The target is [ribosomal protein bS18]-alanine N-acetyltransferase from Guyparkeria.

Target sequence: MPAWDWAALAGEDLPEIVTIEEAAHPYPWSEAIFEDCLRAGYRLDGAFSRGQLIGYSVVMTVLDEWHLLNLCVDPAVQRRGAGRFLLERLLESAGAGDAGCVILEVRAGNAAAIALYESAGFTDIGHRKAYYPAPDGREDARVMRCLL

Starting binder sequence: DERQERALAEFESLADEWDDARYRNERGGEDVDELFSRFLKLNEQIRAEFPDDEEMLLLVARLESRYLSPQ

Predicted complex (target, then binder):
């Protein structure tokens, strides 16, 4: 098992969050968006390797639904299971909080993320045509859910 | 109910504006950040004004997730 730590993130973590976001997403959130999430009380949690942030998740909760808005891992660390680590911690937290499900939306072409989500028990519940920005226009989104 | 309809219509209008801006915006910009902030503020207002309308709360949350997720 990798020796990673899992902890809630705060404003002081924003520079590292933004660095990873810009490296990993073709259309990254800005620092201001992460600040708004913190202010709104969304759950921001990170994975740390020897004190270094290597990935994070952003979750908005409403009633019994947890919405995974963003899950991101430093490209330099991706093949080490950090995404799985974050996802497992998220699902454990949701179960402990009596969530009925976790829902997410993901680019249809993001095969690695989809495979990760499927391996954790997510299944398709919808499809959104021409949803995400892409170099050639727009890319479809898959809507996935994990029942708890 | 008229207040609920107006609030939902405002939210849907903002969602359409966000969708258009996101299509045009290849990187994080001032317009996208401002629209994100307006989504969160409107969501907060709806949750405060209609705290017992679970159907509306879930609908608004699902719309927020639909339009704001970057993955």
């Amino acid at each position: 098992m990798p020796a990673w730590d899992w902890a809630a993130l705060a404003g002081e973590d924003l520079p590292e969050i933004v660095t990873i976001e810009e490296a990993a997403h073709p259309y990254p959130w800005s620092e201001a968006i992460f600040e708004d999430c913190l202010r709104a009380g969304y759950r921001l949690d990170g994975a740390f390797s020897r004190g270094q942030l290597i990935g994070y998740s952003v979750v908005m909760t409403v009633l019994d639904e947890w919405h995974l808005l963003n899950l991101c891992v430093d490209p330099a660390v991706q093949r080490r299971g950090a995404g799985r680590f974050l996802l497992e911690r998220l699902l454990e937290s949701a179960g402990a909080g009596d969530a009925g499900c976790v829902i997410l939306e993901v680019r249809a072409g993001n095969a690695a993320a989809i495979a990760l989500y499927e391996s954790a028990g997510f299944t398709d519940i919808g499809h959104r045509k021409a949803y995400y920005p892409a170099p050639d226009g727009r890319e479809d989104a898959r809507v996935m859910r994990c029942l708890l | 109910d008229e207040r609920q309809e107006r609030a939902l219509a405002e939210f849907e209008s903002l969602a359409d504006e966000w969708d258009d801006a996101r299509y045009r915006n290849e990187r994080g910009g001032e317009d996208v950040d401002e629209l994100f902030s307006r989504f969160l503020k409107l969501n907060e207002q709806i949750r405060a004004e209609f705290p017992d309308d679970e159907e509306m709360l879930l609908l608004v949350a699902r719309l927020e997730s639909r339009y704001l997720s970057p993955q």

All structures and changes in binding described here are computed predictions, and none has been confirmed by measurement.

## Step 1: L68M

Binder L68, in helix 3, makes a backbone hydrogen bond to target W29. With methionine here, predicted binding is about the same, so the starting design remains the running best. M68 keeps the bond and lies against target W29, Y42 and L69, but binder F36 loses contact with W29, which may offset the gain.

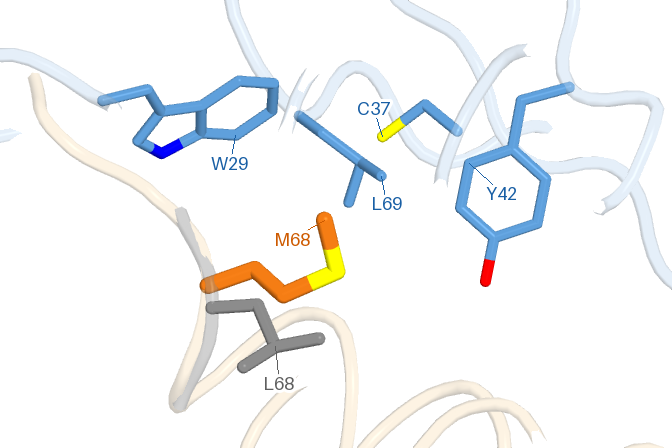
L68M beside target W29, Y42 and L69, with the old side chain gray, the new one orange and target residues blue. Only one of the repeated predictions is pictured each time, with dashes for its possible hydrogen bonds; the text goes by what most predictions agree on, which may be fewer bonds.

## Step 2: L58R + L68M + Q71L

Besides L68, this step replaces binder L58, which rests on target V62, L63 and E65 from helix 3, and the terminal Q71, which hydrogen-bonds to target L68, R107 and Y117. Predicted binding hardly moves, and the replacements are dropped. R58 forms salt bridges with target D64 and E65, and M68 again reaches W29. L71 only grazes the target, so gains and losses may cancel.

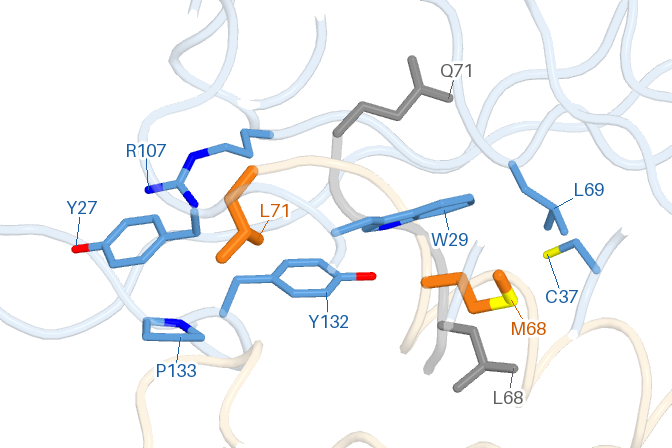
Q71L and L68M near target W29, L69, R107 and Y132.

## Step 3: S37A + L58R

Binder S37, in helix 2, brushes target D36, while L58 covers target V62, L63 and E65. The pair is predicted to bind about as tightly as the running best and is set aside. A37 stays peripheral. R58 gives up V62 for salt bridges to D64 and E65, apparently an even trade.

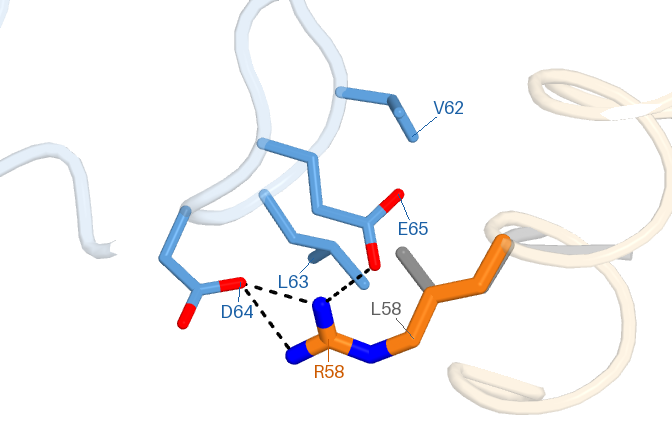
L58R with target V62, L63, D64 and E65.

## Step 4: D19E + R22K + R27Y

In binder helix 1, D19 forms a salt bridge with target R138, and R22 contacts target Y131 and P133. Binder R27, in the following loop, skims target Y27. No clear change in binding is predicted, and nothing is kept. E19 and K22 make no lasting contacts, while the new tyrosine rests on target Y27. The lost contacts may be minor, or the ring may compensate.

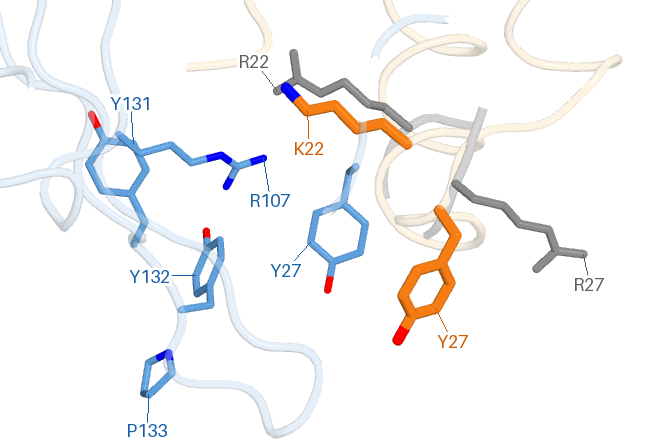
R22K and R27Y near target Y27, Y131 and P133.

## Step 5: L58A

Binder L58 lies across target V62, L63 and E65. The alanine variant is predicted to bind far more weakly and is discarded. It has no reliable modelled placement on the target. Since leucine and arginine both serve here, the position probably needs a side chain long enough to cover L63 and E65.

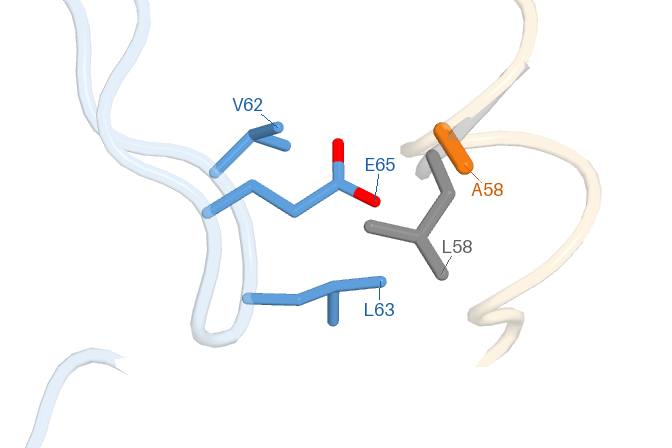
L58A beside target V62, L63 and E65.

## Step 6: L58R + S65R + P70N + Q71L

In binder helix 3, L58 sits on target V62, L63 and E65, and S65 touches target H67. In the tail, P70 meets target W29 and N70, and Q71 bonds to target L68, R107 and Y117. This design is predicted to bind more tightly and becomes the running best.

R58 pairs with target D64 and E65. R65 extends along target H67, L69, I103 and L104 and forms a salt bridge with E105. Binder N70 hydrogen-bonds to target E21, H25, Y27 and L69. Binder L71, which hardly made contact in step 2, now nestles among target L68 to L71 and L104 to V106. The replacements may cooperate, and this step alone cannot divide the credit.

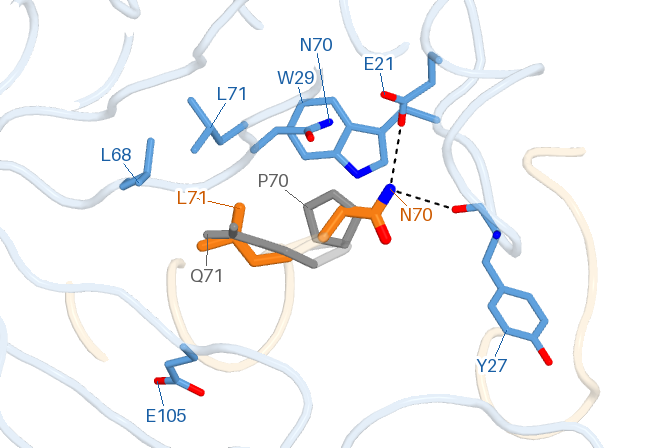
Q71L and P70N among target E21, Y27, W29, L68 and E105.

## Step 7: E34R + R58L + E64V + L71Q

Binder E34, in helix 2, has no stable contact, while E64, in helix 3, bonds to target Y42 and touches M60. Binder R58 and L71 hold their new salt bridges and pocket. Predicted binding is essentially unchanged, and the running best stands. R34 stays clear, L58 still covers target L63 and E65, V64 keeps M60, and Q71 regains its bond to Y117. The salt bridges at 58 thus seem dispensable.

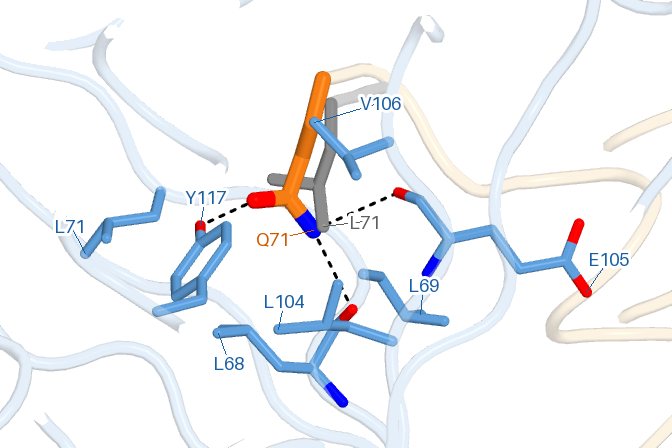
L71Q among target L68, L69, V106 and Y117.

## Step 8: N70A

Binder N70 hydrogen-bonds to target E21, H25, Y27 and L69. Alanine leaves predicted binding about level and is not adopted. A70 loses the first three bonds but keeps the backbone-to-backbone bond with L69 and contact with W29. The asparagine side chain appears optional.

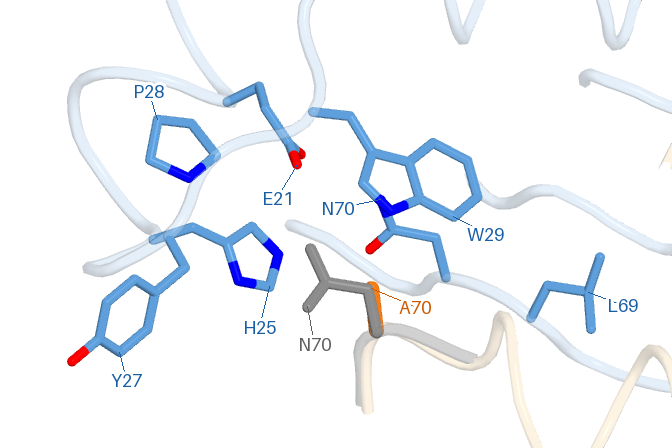
N70A near target E21, H25, Y27, W29 and L69.

## Step 9: S37N + R47S

In binder helix 2, S37 lightly touches target D36, and R47 bonds to the backbone of target T61 and rests on V62. The computed binding is similar, so neither replacement stays. N37 gains a hydrogen bond to D36, while S47 loses contact. These changes may balance, or both may matter little.

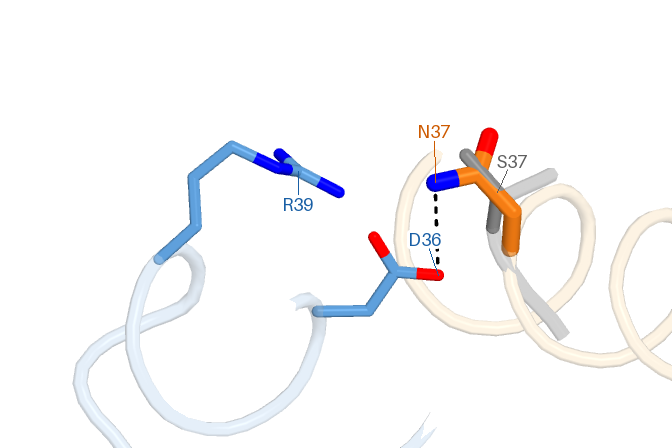
S37N beside target D36 and R39.

## Step 10: R65L + R66M + L71R

Binder R65 bonds to target H67 and E105, R66 lies on target Y131 and near the like-charged R128, and L71 fills its pocket. The variant is predicted to bind about as well and is not carried forward. L65 retains packing on target I103, L104 and E105. M66 removes a possible repulsion but loses Y131, and R71 brings a positive charge back near R128. The salt bridge at 65 does not appear essential.

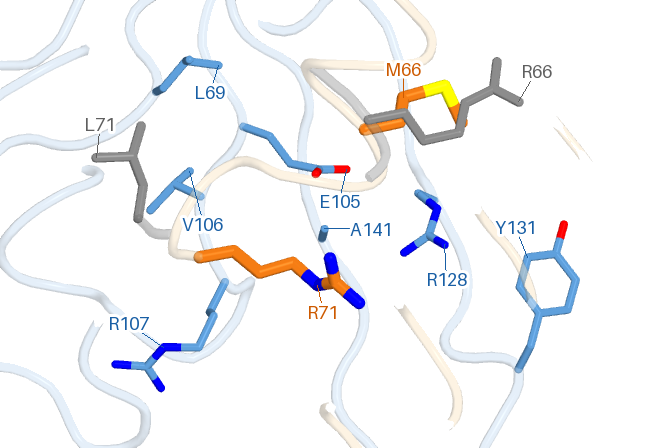
L71R and R66M near target E105, R107, R128 and Y131.

## Step 11: E54A + L57Q + E64K

Binder E54 and L57, in helix 3, both rest on target L63, and E64 contacts target Y42 and M60. Far weaker binding is predicted, and the set is rejected. A54 hardly reaches L63, Q57 offers it a more polar surface, and K64 keeps its predecessor's contacts with the opposite charge. Poorer coverage of L63 or the charge reversal could be responsible, but neither is isolated.

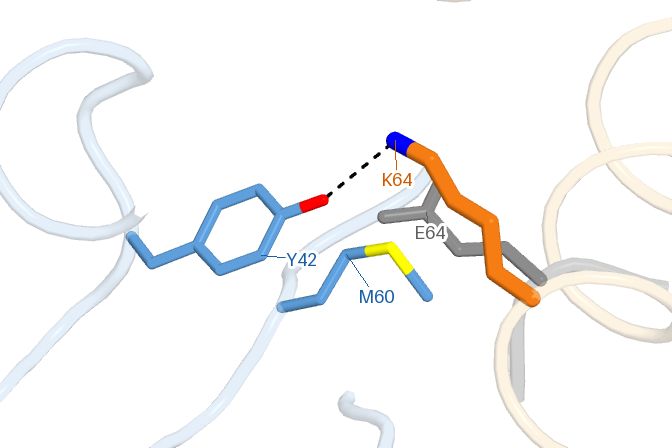
E64K beside target Y42 and M60.

## Step 12: N70P

Binder N70 bonds to target E21, H25, Y27 and the backbone of L69. With proline restored, the design is predicted to bind more weakly, so asparagine stays. P70 touches target W29 and N70 but makes none of those bonds. Alanine was tolerated and kept the L69 bond, so the likely problem is proline's rigid backbone and missing amide hydrogen.

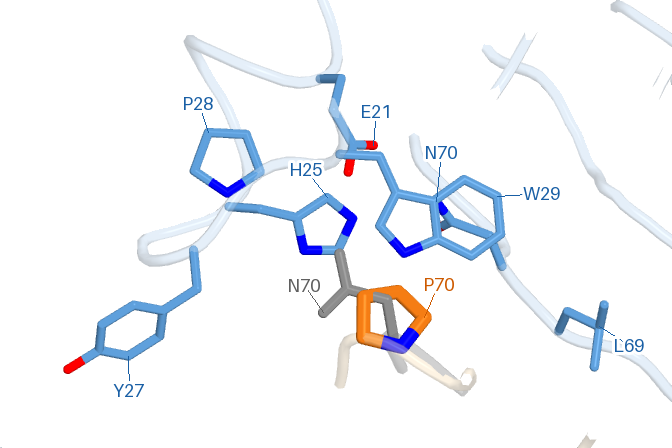
N70P near target E21, Y27, W29 and L69.

## Step 13: L40Y

Binder L40, in helix 2, sits against target D36 and Y42. The tyrosine variant is predicted to bind more weakly and is dropped. Y40 exchanges both contacts for one with target A40. The larger ring probably fits this spot less well than leucine.

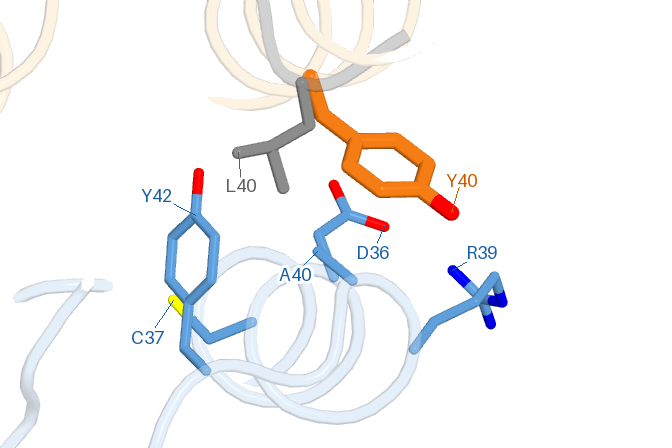
L40Y near target D36, A40 and Y42.

## Step 14: D19F + L68M

Binder D19 forms a salt bridge with target R138, and binder L68 now only brushes target W29 and Y131. Together the replacements are predicted to bind more tightly, giving a new running best. F19 lies on target Y131 and P133, ring surfaces that suit an aromatic partner, and binder Y23 shifts to target Y27 and P133. M68 packs against target W29, Y42 and L69. L68M alone made no difference in step 1, but the surrounding binder has since changed, so either replacement may contribute.

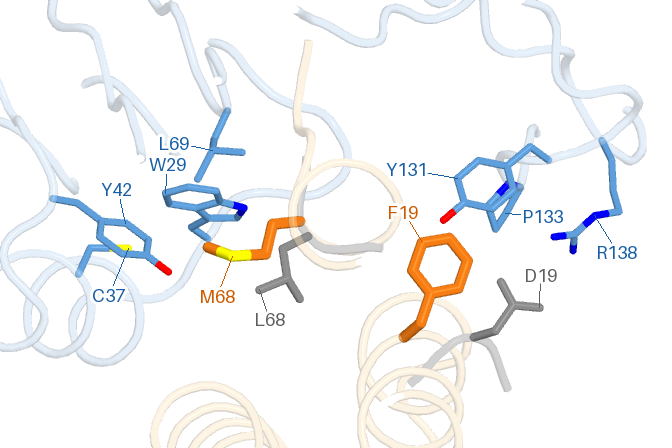
L68M and D19F with target W29, Y42, L69, Y131 and P133.

## Step 15: S37N + L71I

Binder S37 skims target D36, and binder L71 occupies the pocket by target L68, L69 and V106. The prediction shows no real shift in binding, and the running best is retained. N37 again bonds to D36. I71 keeps part of the pocket and reaches target Y117, suggesting some freedom of shape here.

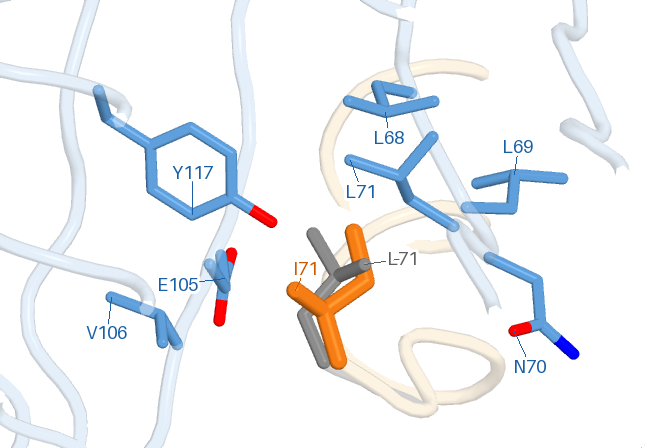
L71I among target L68, L69, V106 and Y117.

## Step 16: L14A

Binder L14, in helix 1, makes no sustained contact with the target. The alanine design is predicted to bind more tightly and takes over as the running best. A14 does not touch the target either, so contacts do not explain the result. An effect on the binder's own helix packing is possible.

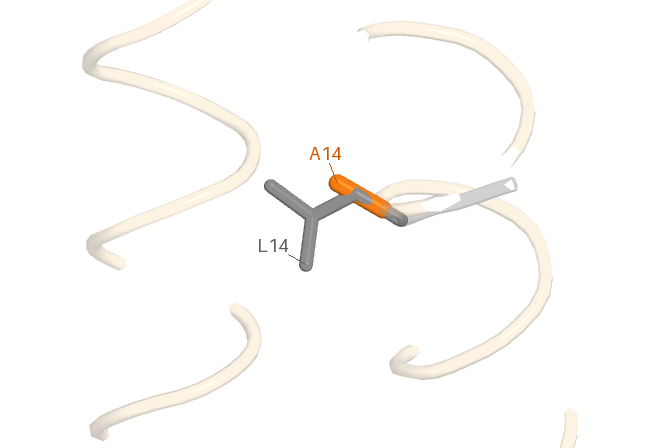
L14A, with no target residue close enough to be drawn.

## Step 17: L40Y + R65I

Binder L40 rests on target D36 and Y42, while R65 runs along the target's strands, bonding to H67 and E105. This pair is predicted to bind far more weakly and is discarded. Y40 now hydrogen-bonds to Y42, but binder M68 loses contact with that ring. I65 keeps most of the packing and neither polar bond. Tyrosine was already unfavorable alone, and leucine at 65 was tolerated in a combination, so isoleucine's branched shape may add a cost, though that is not isolated.

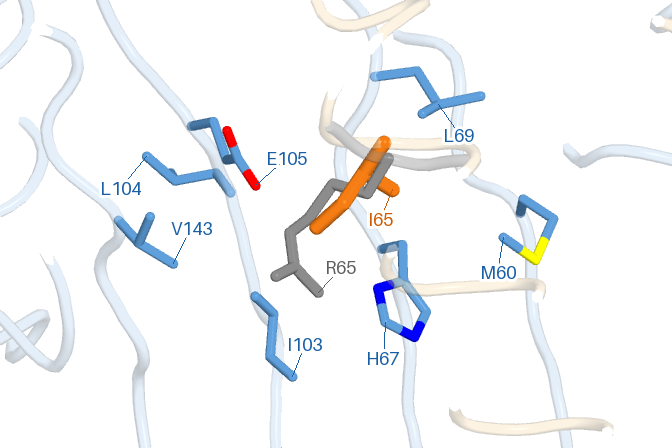
R65I among target H67, L69, I103 and E105.

## Step 18: R22H + G29Q + E64V

Binder R22 bonds to the backbone of target Y27, G29 in helix 2 makes no regular contact, and E64 touches target Y42 and M60. Tighter binding is predicted, and all three replacements join the running best. H22 preserves the Y27 bond, Q29 reaches target S30, and V64 keeps only M60. Glutamine may steady the helix better than glycine, and valine may suit the nonpolar M60. However, E64V also appeared in the neutral step 7, and the source of the gain is unresolved.

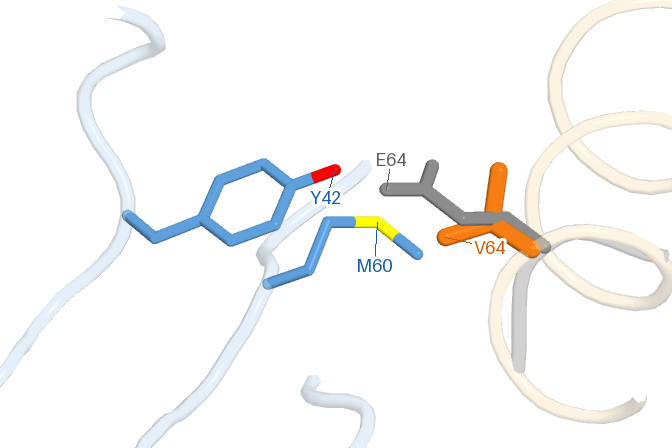
E64V beside target Y42 and M60.

## Step 19: R66L

Binder R66 lies against target R128 and Y131 and makes a backbone hydrogen bond to Y131. Leucine is predicted to bind about equally well and is not kept. L66 preserves these contacts without the positive charge, so repulsion from R128 seems to cost little.

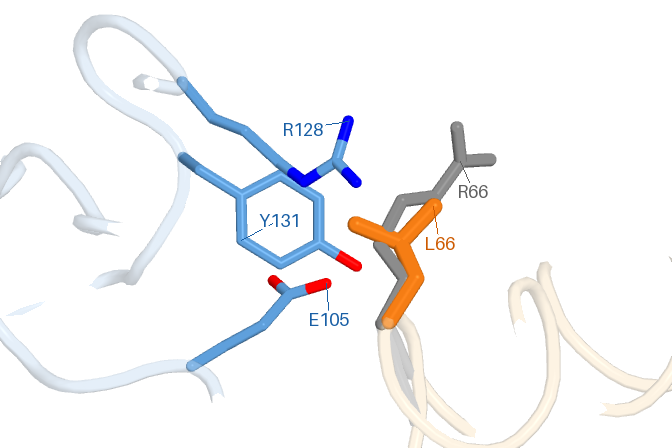
R66L near target E105, R128 and Y131.

## What the predictions favor

The best design overall comes from step 18 and is predicted to bind far more tightly than the start, with a confidently modelled interface.

Final binder sequence: DERQERALAEFESAADEWFDAHYRNERGQEDVDELFSRFLKLNEQIRAEFPDDEEMLRLVARLVRRYMSNL

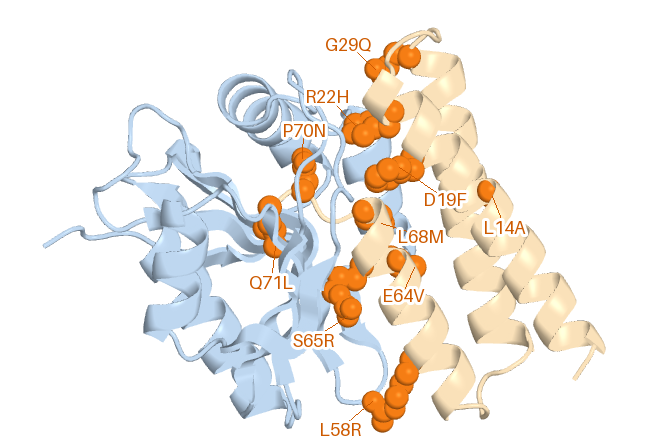
The final complex, with the target pale blue, the binder pale orange and side chains that differ from the start as orange spheres.

Binder helix 3 and the tail carry much of the interface. The predictions favor leucine or arginine at binder position 58 to cover target L63 and E65, and a long side chain at 65 along target I103 to E105, with a salt bridge apparently optional. Position 70 takes asparagine or alanine, both of which bond to the backbone of target L69. Positions 37, 66 and 71 are more permissive.

Leucine is preferred at binder position 40, beside target D36 and Y42. Phenylalanine at 19 against target Y131 and P133, methionine at 68 against target W29, and the set of H22, Q29 and V64 are favored within their combinations. Alanine at 14 is favored without touching the target.

The predictions argue against alanine at 58, proline at 70, tyrosine at 40 (especially with isoleucine at 65), and the combination E54A + L57Q + E64K. Overall, they favor well-fitted packing and a tail able to make backbone hydrogen bonds, while extra side-chain polar bonds often make little difference.